Shaping a minibinder against an LRAT domain-containing protein

A surface that mixes exposed hydrophobic side chains, proline-rich loops and scattered charges sets a binder a difficult task: it must cover the nonpolar patches without burying polar groups that have no partner. The target here, an LRAT domain-containing protein from Gammaproteobacteria, presents such a site.

The target sequence, which may be one domain of the protein: MTEAAIPLGTVKTTPAQDQSPAQLYLVGQEDFVIPVVFPDYLIHIDGYEAEIFGRKITIPAQKAPYLGHAGVLIVNGKNGLTKYYEYGRYGPDGKTRSGKIPDVALKGGMITESSLKKTLRAVSSNHGQSGRIAGVVLRGQVFDQALAWLKAKEAENADPKRQAYDLGNYNCMTFVADLVDHIGLDSPFRPPVVIPSAYMKQFQFSNPDLDYDYVNDTLEISD

The starting design, a 64-residue minibinder with two helices: MITKEEFEEFLEELNKGFNEEYEEKYYEKAKKKSGITKEEFEKKMKEYKETAEKTFEHLFKEYQ

Modelled complex:
């Protein structure tokens, strides 16, 4: 049978051509960082003043479509330990919060599709309004560094002098991009205003991507 | 309160942000990672700009 996992990375430069059981040698055992966006997410805005391109603009109370919401999954490549974090305006100002989600399962250093579906479904149910997910998969030896940064951002919730939420340049998607930059991975070149759904398309141009359909519970992974 | 004229001025500022330097750097990154053609890239970039404009048009419509 069956579905032997293919290790990421190489153990050496020697060609590994085999019919024998592949050595499931996890070179580096790289972690996964999975930025996600819920493109259909409907944001409730209580009304506030924003500054966009140096202009003060009053945003009326409304439910705002077309922006989307963003968060990030990080996965420890050694054991599948999975964490979800997001940043958003959950009160008078922005707050970082974590989510309870299932850990993924690893097989041969790769996340199994069935476990990823289960995790993504839980993320969408709890944080994405049960909507579809668009995302990308980034790799690196970065889990501990990412988790430390995320925990520090969550601890900032207690600081009333923390940087304020800004719809254009300090929002749920810039939070994700800042994490990716902090851990030395590639984020897209940042436009003057970062819109989650549109910025994710930039991620997807240059990375392995995923698309989860909540209604049908189907997951498509490209590359 | 945002007038139609102010909204149009805002859209001009937004479009200046998608300048030649930004698009060149982004195309080179996308080409390196995915092999995207220039034609495909330009189509996707147009979609990004349209999405951004539509998003802000909707967000501000209660003041026009």
């Amino acid at each position: 049978m069956t579905e032997a996992a293919i290790p990421l990375g190489t153990v050496k430069t020697t060609p590994a051509q085999d019919q024998s059981p592949a050595q499931l040698y996890l070179v580096g055992q790289e972690d996964f960082v999975i930025p996600v966006v819920f493109p259909d997410y409907l944001i409730h805005i209580d009304g506030y003043e924003a500054e966009i391109f140096g202009r003060k603009i009053t945003i009326p109370a409304q439910k705002a479509p077309y922006l989307g919401h963003a968060g990030v999954l990080i996965v420890n490549g050694k054991n599948g330990l999975t964490k979800y974090y997001e940043y958003g305006r959950y009160g008078p100002d922005g707050k970082t919060r974590s989510g309870k989600i299932p850990d993924v399962a690893l097989k041969g250093g790769m996340i199994t599709e069935s476990s990823l579906k289960k995790t993504l479904r839980a993320v969408s149910s709890n944080h994405g309004q049960s909507g579809r997910i668009a995302g990308v998969v980034l790799r690196g030896q970065v889990f501990d560094q990412a988790l430390a940064w995320l925990k520090a951002k969550e601890a900032e919730n207690a600081d009333p002098k923390r940087q304020a939420y800004d719809l254009g340049n300090y929002n749920c998607m810039t939070f994700v991009a800042d994490l990716v930059d902090h851990i030395g991975l590639d984020s897209p070149f940042r436009p003057p205003v970062v819109i989650p759904s549109a910025y994710m398309k930039q991620f997807q141009f240059s990375n392995p991507d995923l698309d989860y359909d909540y209604v049908n519970d189907t997951l498509e992974i490209s590359d | 309160m945002i007038t139609k004229e102010e909204f149009e001025e805002f859209l001009e500022e937004l479009n200046k942000g998608f300048n030649e330097e930004y698009e060149e750097k982004y195309y080179e990154k996308a080409k390196k990672k995915s092999g995207i053609t220039k034609e495909e890239f330009e189509k996707k970039m147009k979609e990004y700009k349209e999405t951004a404009e539509k998003t802000f048009e909707h967000l501000f419509k209660e003041y026009q």

All structures are computed, and the effect of each edit is inferred from how a predictive model rates the interface, so nothing here is measured. Each mutant is made from the best design so far, called the template, and compared with it. Edits always refer to the binder. The starting design is the first template, and it cannot be placed on the target with confidence.

1. I2W, in the binder's N-terminal loop, leaves the modelled interface about as good as before. The isoleucine has no reliable placement, while the tryptophan lies against target I43, L67 and L167. A large aromatic ring suits such a nonpolar patch, but these contacts bring no net gain, and the edit is dropped.

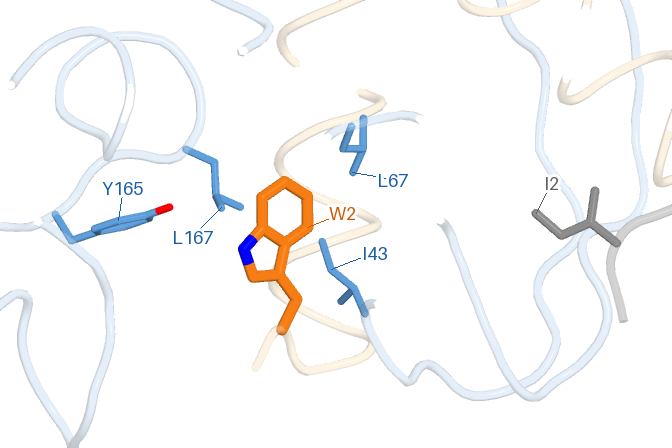
I2W near target I43, L67, Y165 and L167, with the old binder laid onto the new pose, the old side chain gray, the new one orange and target residues blue. These views use one predicted model apiece and draw its polar contacts as dashes; the text goes by what most predictions agree on, which may be fewer bonds.

2. L14T, in helix 1, is predicted to be harmless but no help. Threonine is smaller, more polar and less suited to a helix than leucine. Neither version docks convincingly, so there are no contacts to compare, and the template stays.

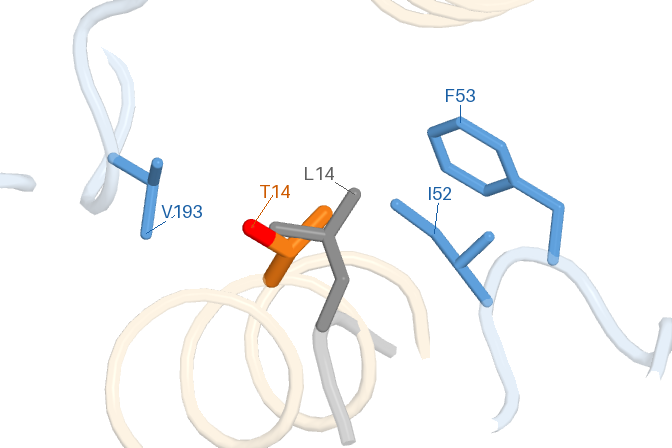
L14T near target I52, F53 and V193, with the old binder superimposed on the new pose.

3. With K54M in helix 2, the modelled interaction gets neither stronger nor weaker. Methionine keeps a long, flexible side chain while removing the positive charge. The binder's position remains uncertain, and lysine is retained.

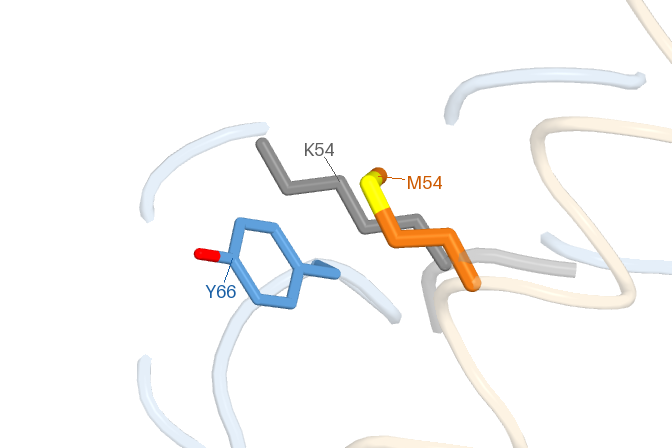
K54M beside target Y66.

4. T55V, also in helix 2, is computed to be neutral. Exchanging a hydroxyl for a methyl group adds hydrophobicity with little change of shape. That does not settle the binder on the target, and the edit is set aside.

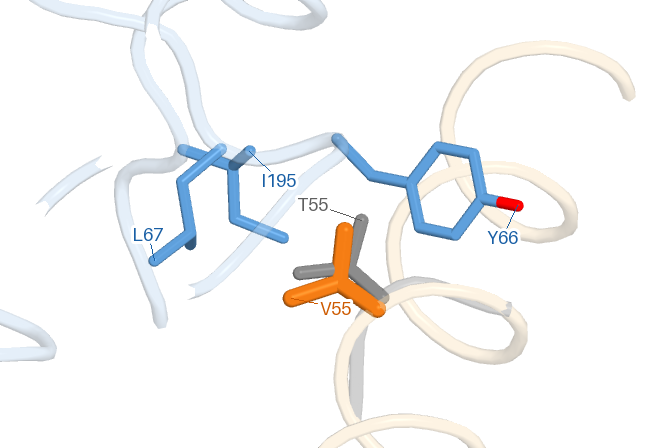
T55V with target Y66, L67 and I195.

5. K54T makes no appreciable difference to predicted binding. A short, polar side chain does no more here than the long, nonpolar methionine, and again no dependable contacts emerge. The template is unchanged.

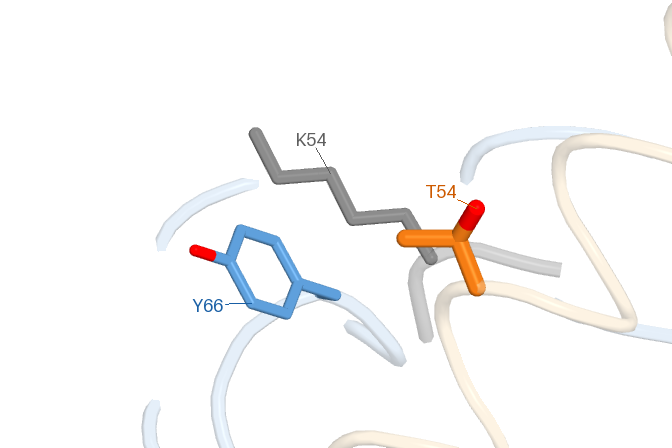
K54T beside target Y66.

6. This mutant combines F10I, Y22W and K29Y in helix 1 with Y48M in helix 2, and the modelled interface deteriorates. Aromatic rings disappear from positions 10 and 48, while positions 22 and 29 become bulkier. Without a trustworthy pose on either side, contacts cannot explain the loss, and no single edit can be blamed. All are discarded.

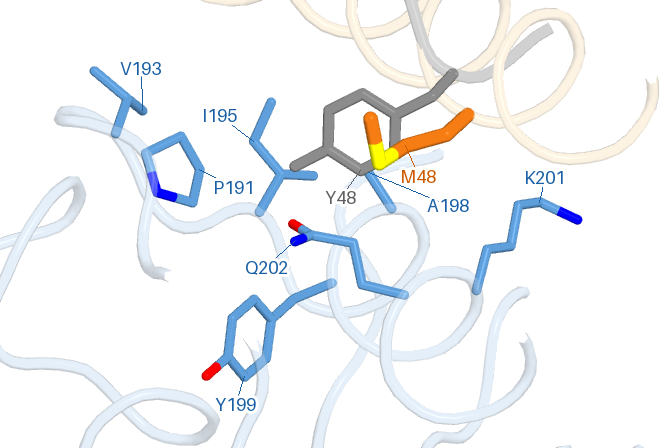
Y48M among target P191, I195, A198 and Y199.

7. Y48I on its own is predicted to be neither helpful nor harmful. Isoleucine offers nonpolar surface but lacks the ring and hydrogen-bonding hydroxyl of tyrosine, which stays in the template. Since neither design has a well-defined binding mode, the tie says little about what this position could do in a formed interface.

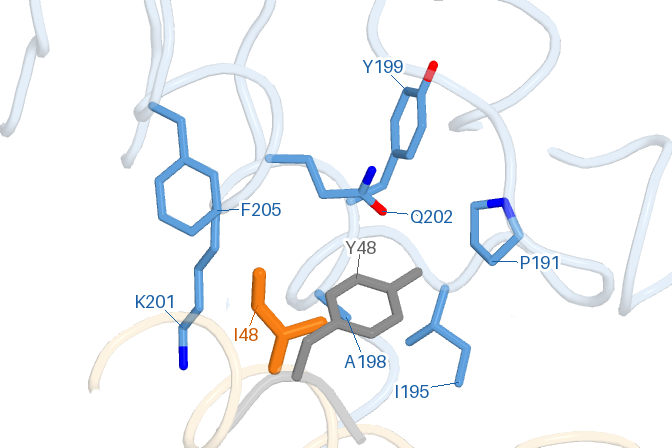
Y48I among target P191, I195, A198 and Y199.

8. After Y22V in helix 1, the modelled interaction is about as strong as before. The tyrosine cannot be placed reliably, and the much smaller valine makes no consistent contact with the target. The edit is not kept.

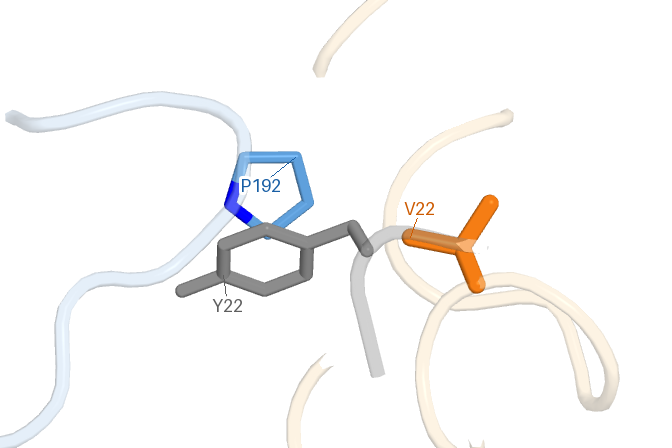
Y22V near target P192, with the old binder overlaid on the new pose.

9. Together, I2K, E9K, K33V and K54M are predicted to impair binding. They add a charge to the N-terminal loop, reverse one in helix 1 and replace a lysine in each helix with a nonpolar residue. K54M is neutral alone, which suggests that the other edits or the combination are responsible. No reliable contacts show why, and the template stands.

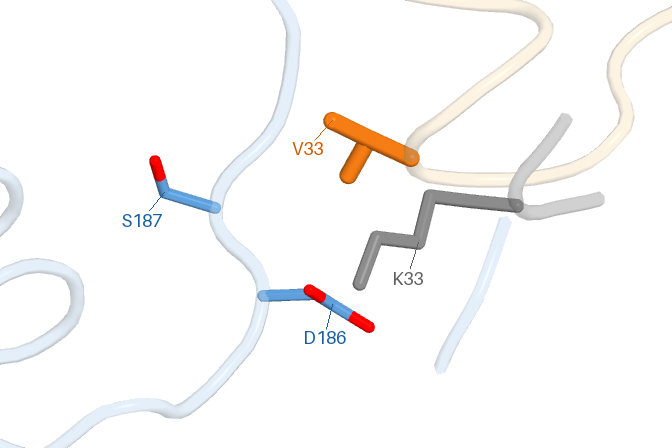
K33V near target D186 and S187, with the old binder superimposed on the new pose.

10. K54R leaves predicted binding essentially unchanged. Arginine preserves the positive charge and offers more hydrogen-bond donors, yet the pose stays unresolved. Nonpolar, polar and charged replacements thus all fare alike at this position, and lysine remains.

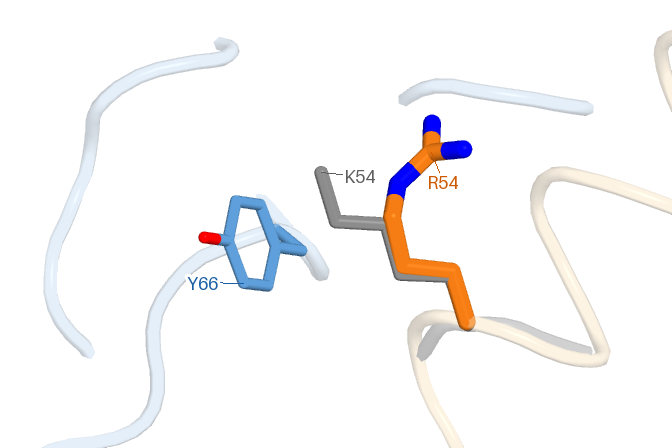
K54R beside target Y66.

11. T51D, in helix 2, is computed to be neither favorable nor unfavorable. Threonine has no dependable partner, whereas aspartate forms a salt bridge with target K201. The attraction may be offset by the cost of stripping water from the charges, or by aspartate's poor fit in a helix. The edit is dropped.

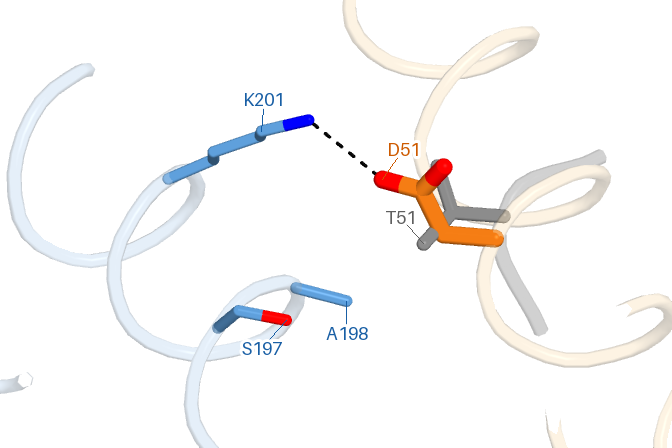
T51D with target S197, A198 and K201.

12. I2L is predicted to be harmless, with no benefit. Unlike the poorly located isoleucine, leucine nestles against target I43, I45 and L167, and its backbone hydrogen-bonds to that of target H44. As with tryptophan, plausible local contacts do not add up to a better design, so isoleucine stays.

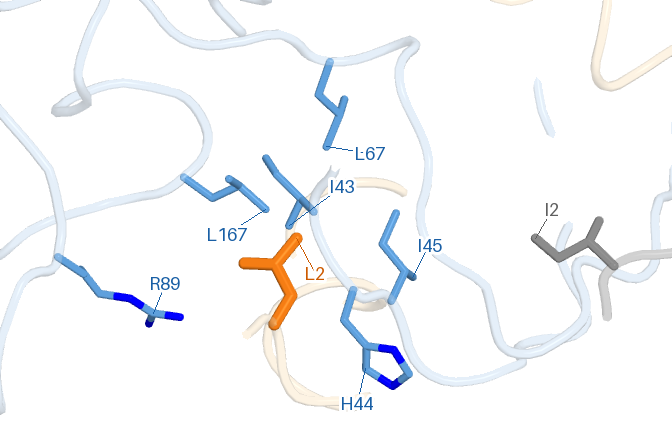
I2L near target I43, H44, I45 and L167, with the old binder overlaid on the new pose.

13. When I2W is joined by F10E, Y22I and Y26L in helix 1, the modelled interaction gets weaker. The helix loses three aromatic rings and gains a negative charge, which might reduce useful packing, but the poses are too uncertain to tell. I2W is neutral alone, and the other edits cannot be separated. None is carried forward.

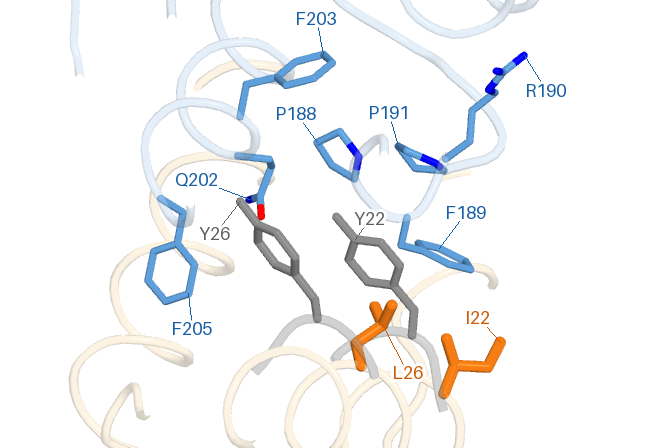
Y26L and Y22I with target P188, F189, R190, P191 and Q202.

14. K44H, in helix 2, is predicted to improve binding. With lysine the binder has no settled position; with histidine it docks, and the new ring rests against target F205. A compact, largely uncharged aromatic side chain is probably a better partner for an exposed phenylalanine than a flexible, charged one. This mutant becomes the template.

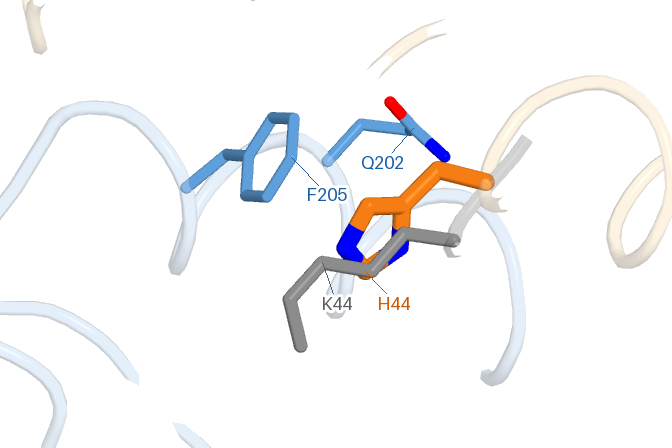
K44H with target Q202 and F205.

15. With Y26S in helix 1, the modelled interface improves greatly. The tyrosine lies against target P188, F189 and Q202 and hydrogen-bonds to Q202, whereas serine only grazes F189. Elsewhere, binder Y22 gains a hydrogen bond to target Q202, binder K29 forms a salt bridge with target D186, and binder A30 meets target F205, although binder K33 loses its packing against target D186. The likely explanation is that the bulky ring, despite its own contacts, keeps its neighbors from seating well. The earlier Y26L also removes that ring, but it keeps more bulk and comes with other edits on a different template. Y26S joins K44H in the template.

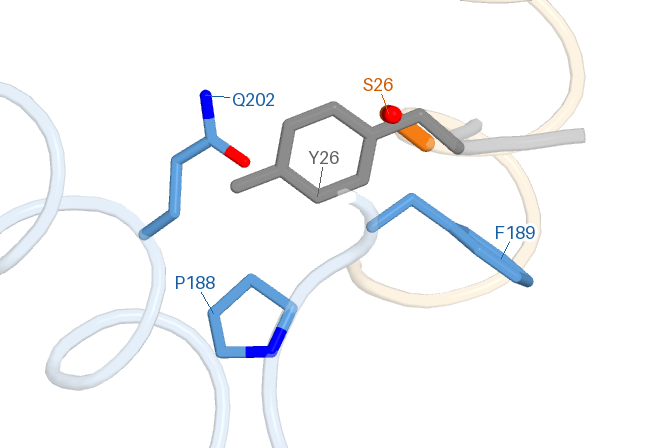
Y26S with target P188, F189 and Q202.

16. The combination of G17K and A30L in helix 1 with E62N and Y63F in the C-terminal loop is computed to be favorable. Glycine at 17 only brushes target P192, while lysine lies against both P192 and F53, presumably using the hydrocarbon part of its side chain. At position 30, alanine's contact with target F205 gives way to leucine's with target Q202. Asparagine at 62 just reaches target P60, where glutamate has no lasting contact, and position 63 has no regular partner before or after. Meanwhile, binder Y22 gains packing against target P192, binder S34 trades a hydrogen bond to the target F205 backbone for packing against S206, and binder F41 loses touch with target F205. The contacts hint that helix 1 contributes most, but no edit is isolated. All four are kept.

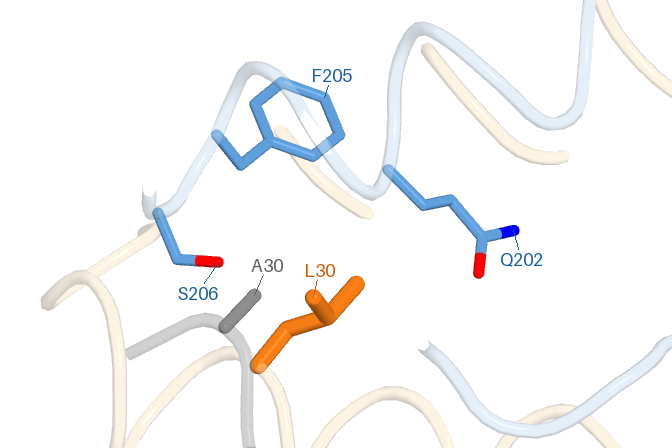
A30L with target Q202, F205 and S206.

This last mutant is the best design overall. It carries G17K, Y26S, A30L, K44H, E62N and Y63F, and its predicted interface is confident and far better than that of the starting design.

Its sequence: MITKEEFEEFLEELNKKFNEEYEEKSYEKLKKKSGITKEEFEKHMKEYKETAEKTFEHLFKNFQ

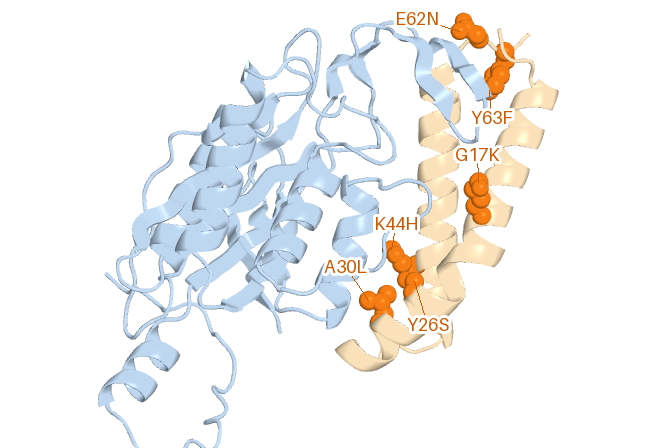
The whole final complex, with the target pale blue, the binder pale orange and side chains that differ from the start as orange spheres.

The predictions favor a binder that covers this target's nonpolar patches with aromatic and aliphatic side chains. On helix 1, binder F10, L14 and K17 gather around target F53, while binder F18 and Y22 cover target P191 and P192. On helix 2, binder Y48 lies among target P191, I195, A198 and Y199, binder F56 meets target V193, and binder L59 and F60 rest on target I59. These roles are read from the final model and are not individually tested in it.

Polar groups complete the modelled fit. Binder Y22 and Y48 hydrogen-bond to the target backbone, binder Y22 and H44 to target Q202, and binder H58 to target Q62. Lysines at binder positions 29 and 33 pair with target D186, and glutamates at 13 and 47 with target R55 and K201, respectively.

The clearest predicted preferences, each supported by a single edit, are for histidine at binder position 44, facing target F205, and for a small residue such as serine at 26, beside target F189. The predictions argue against a bulky ring at 26 and, less specifically, against replacing several of the binder's aromatic residues at once. On the starting design, they give no reward for the hydrophobic swaps at position 2 or for a salt bridge from 51. They favor a side chain that lets the whole interface fit, even when it makes little contact itself.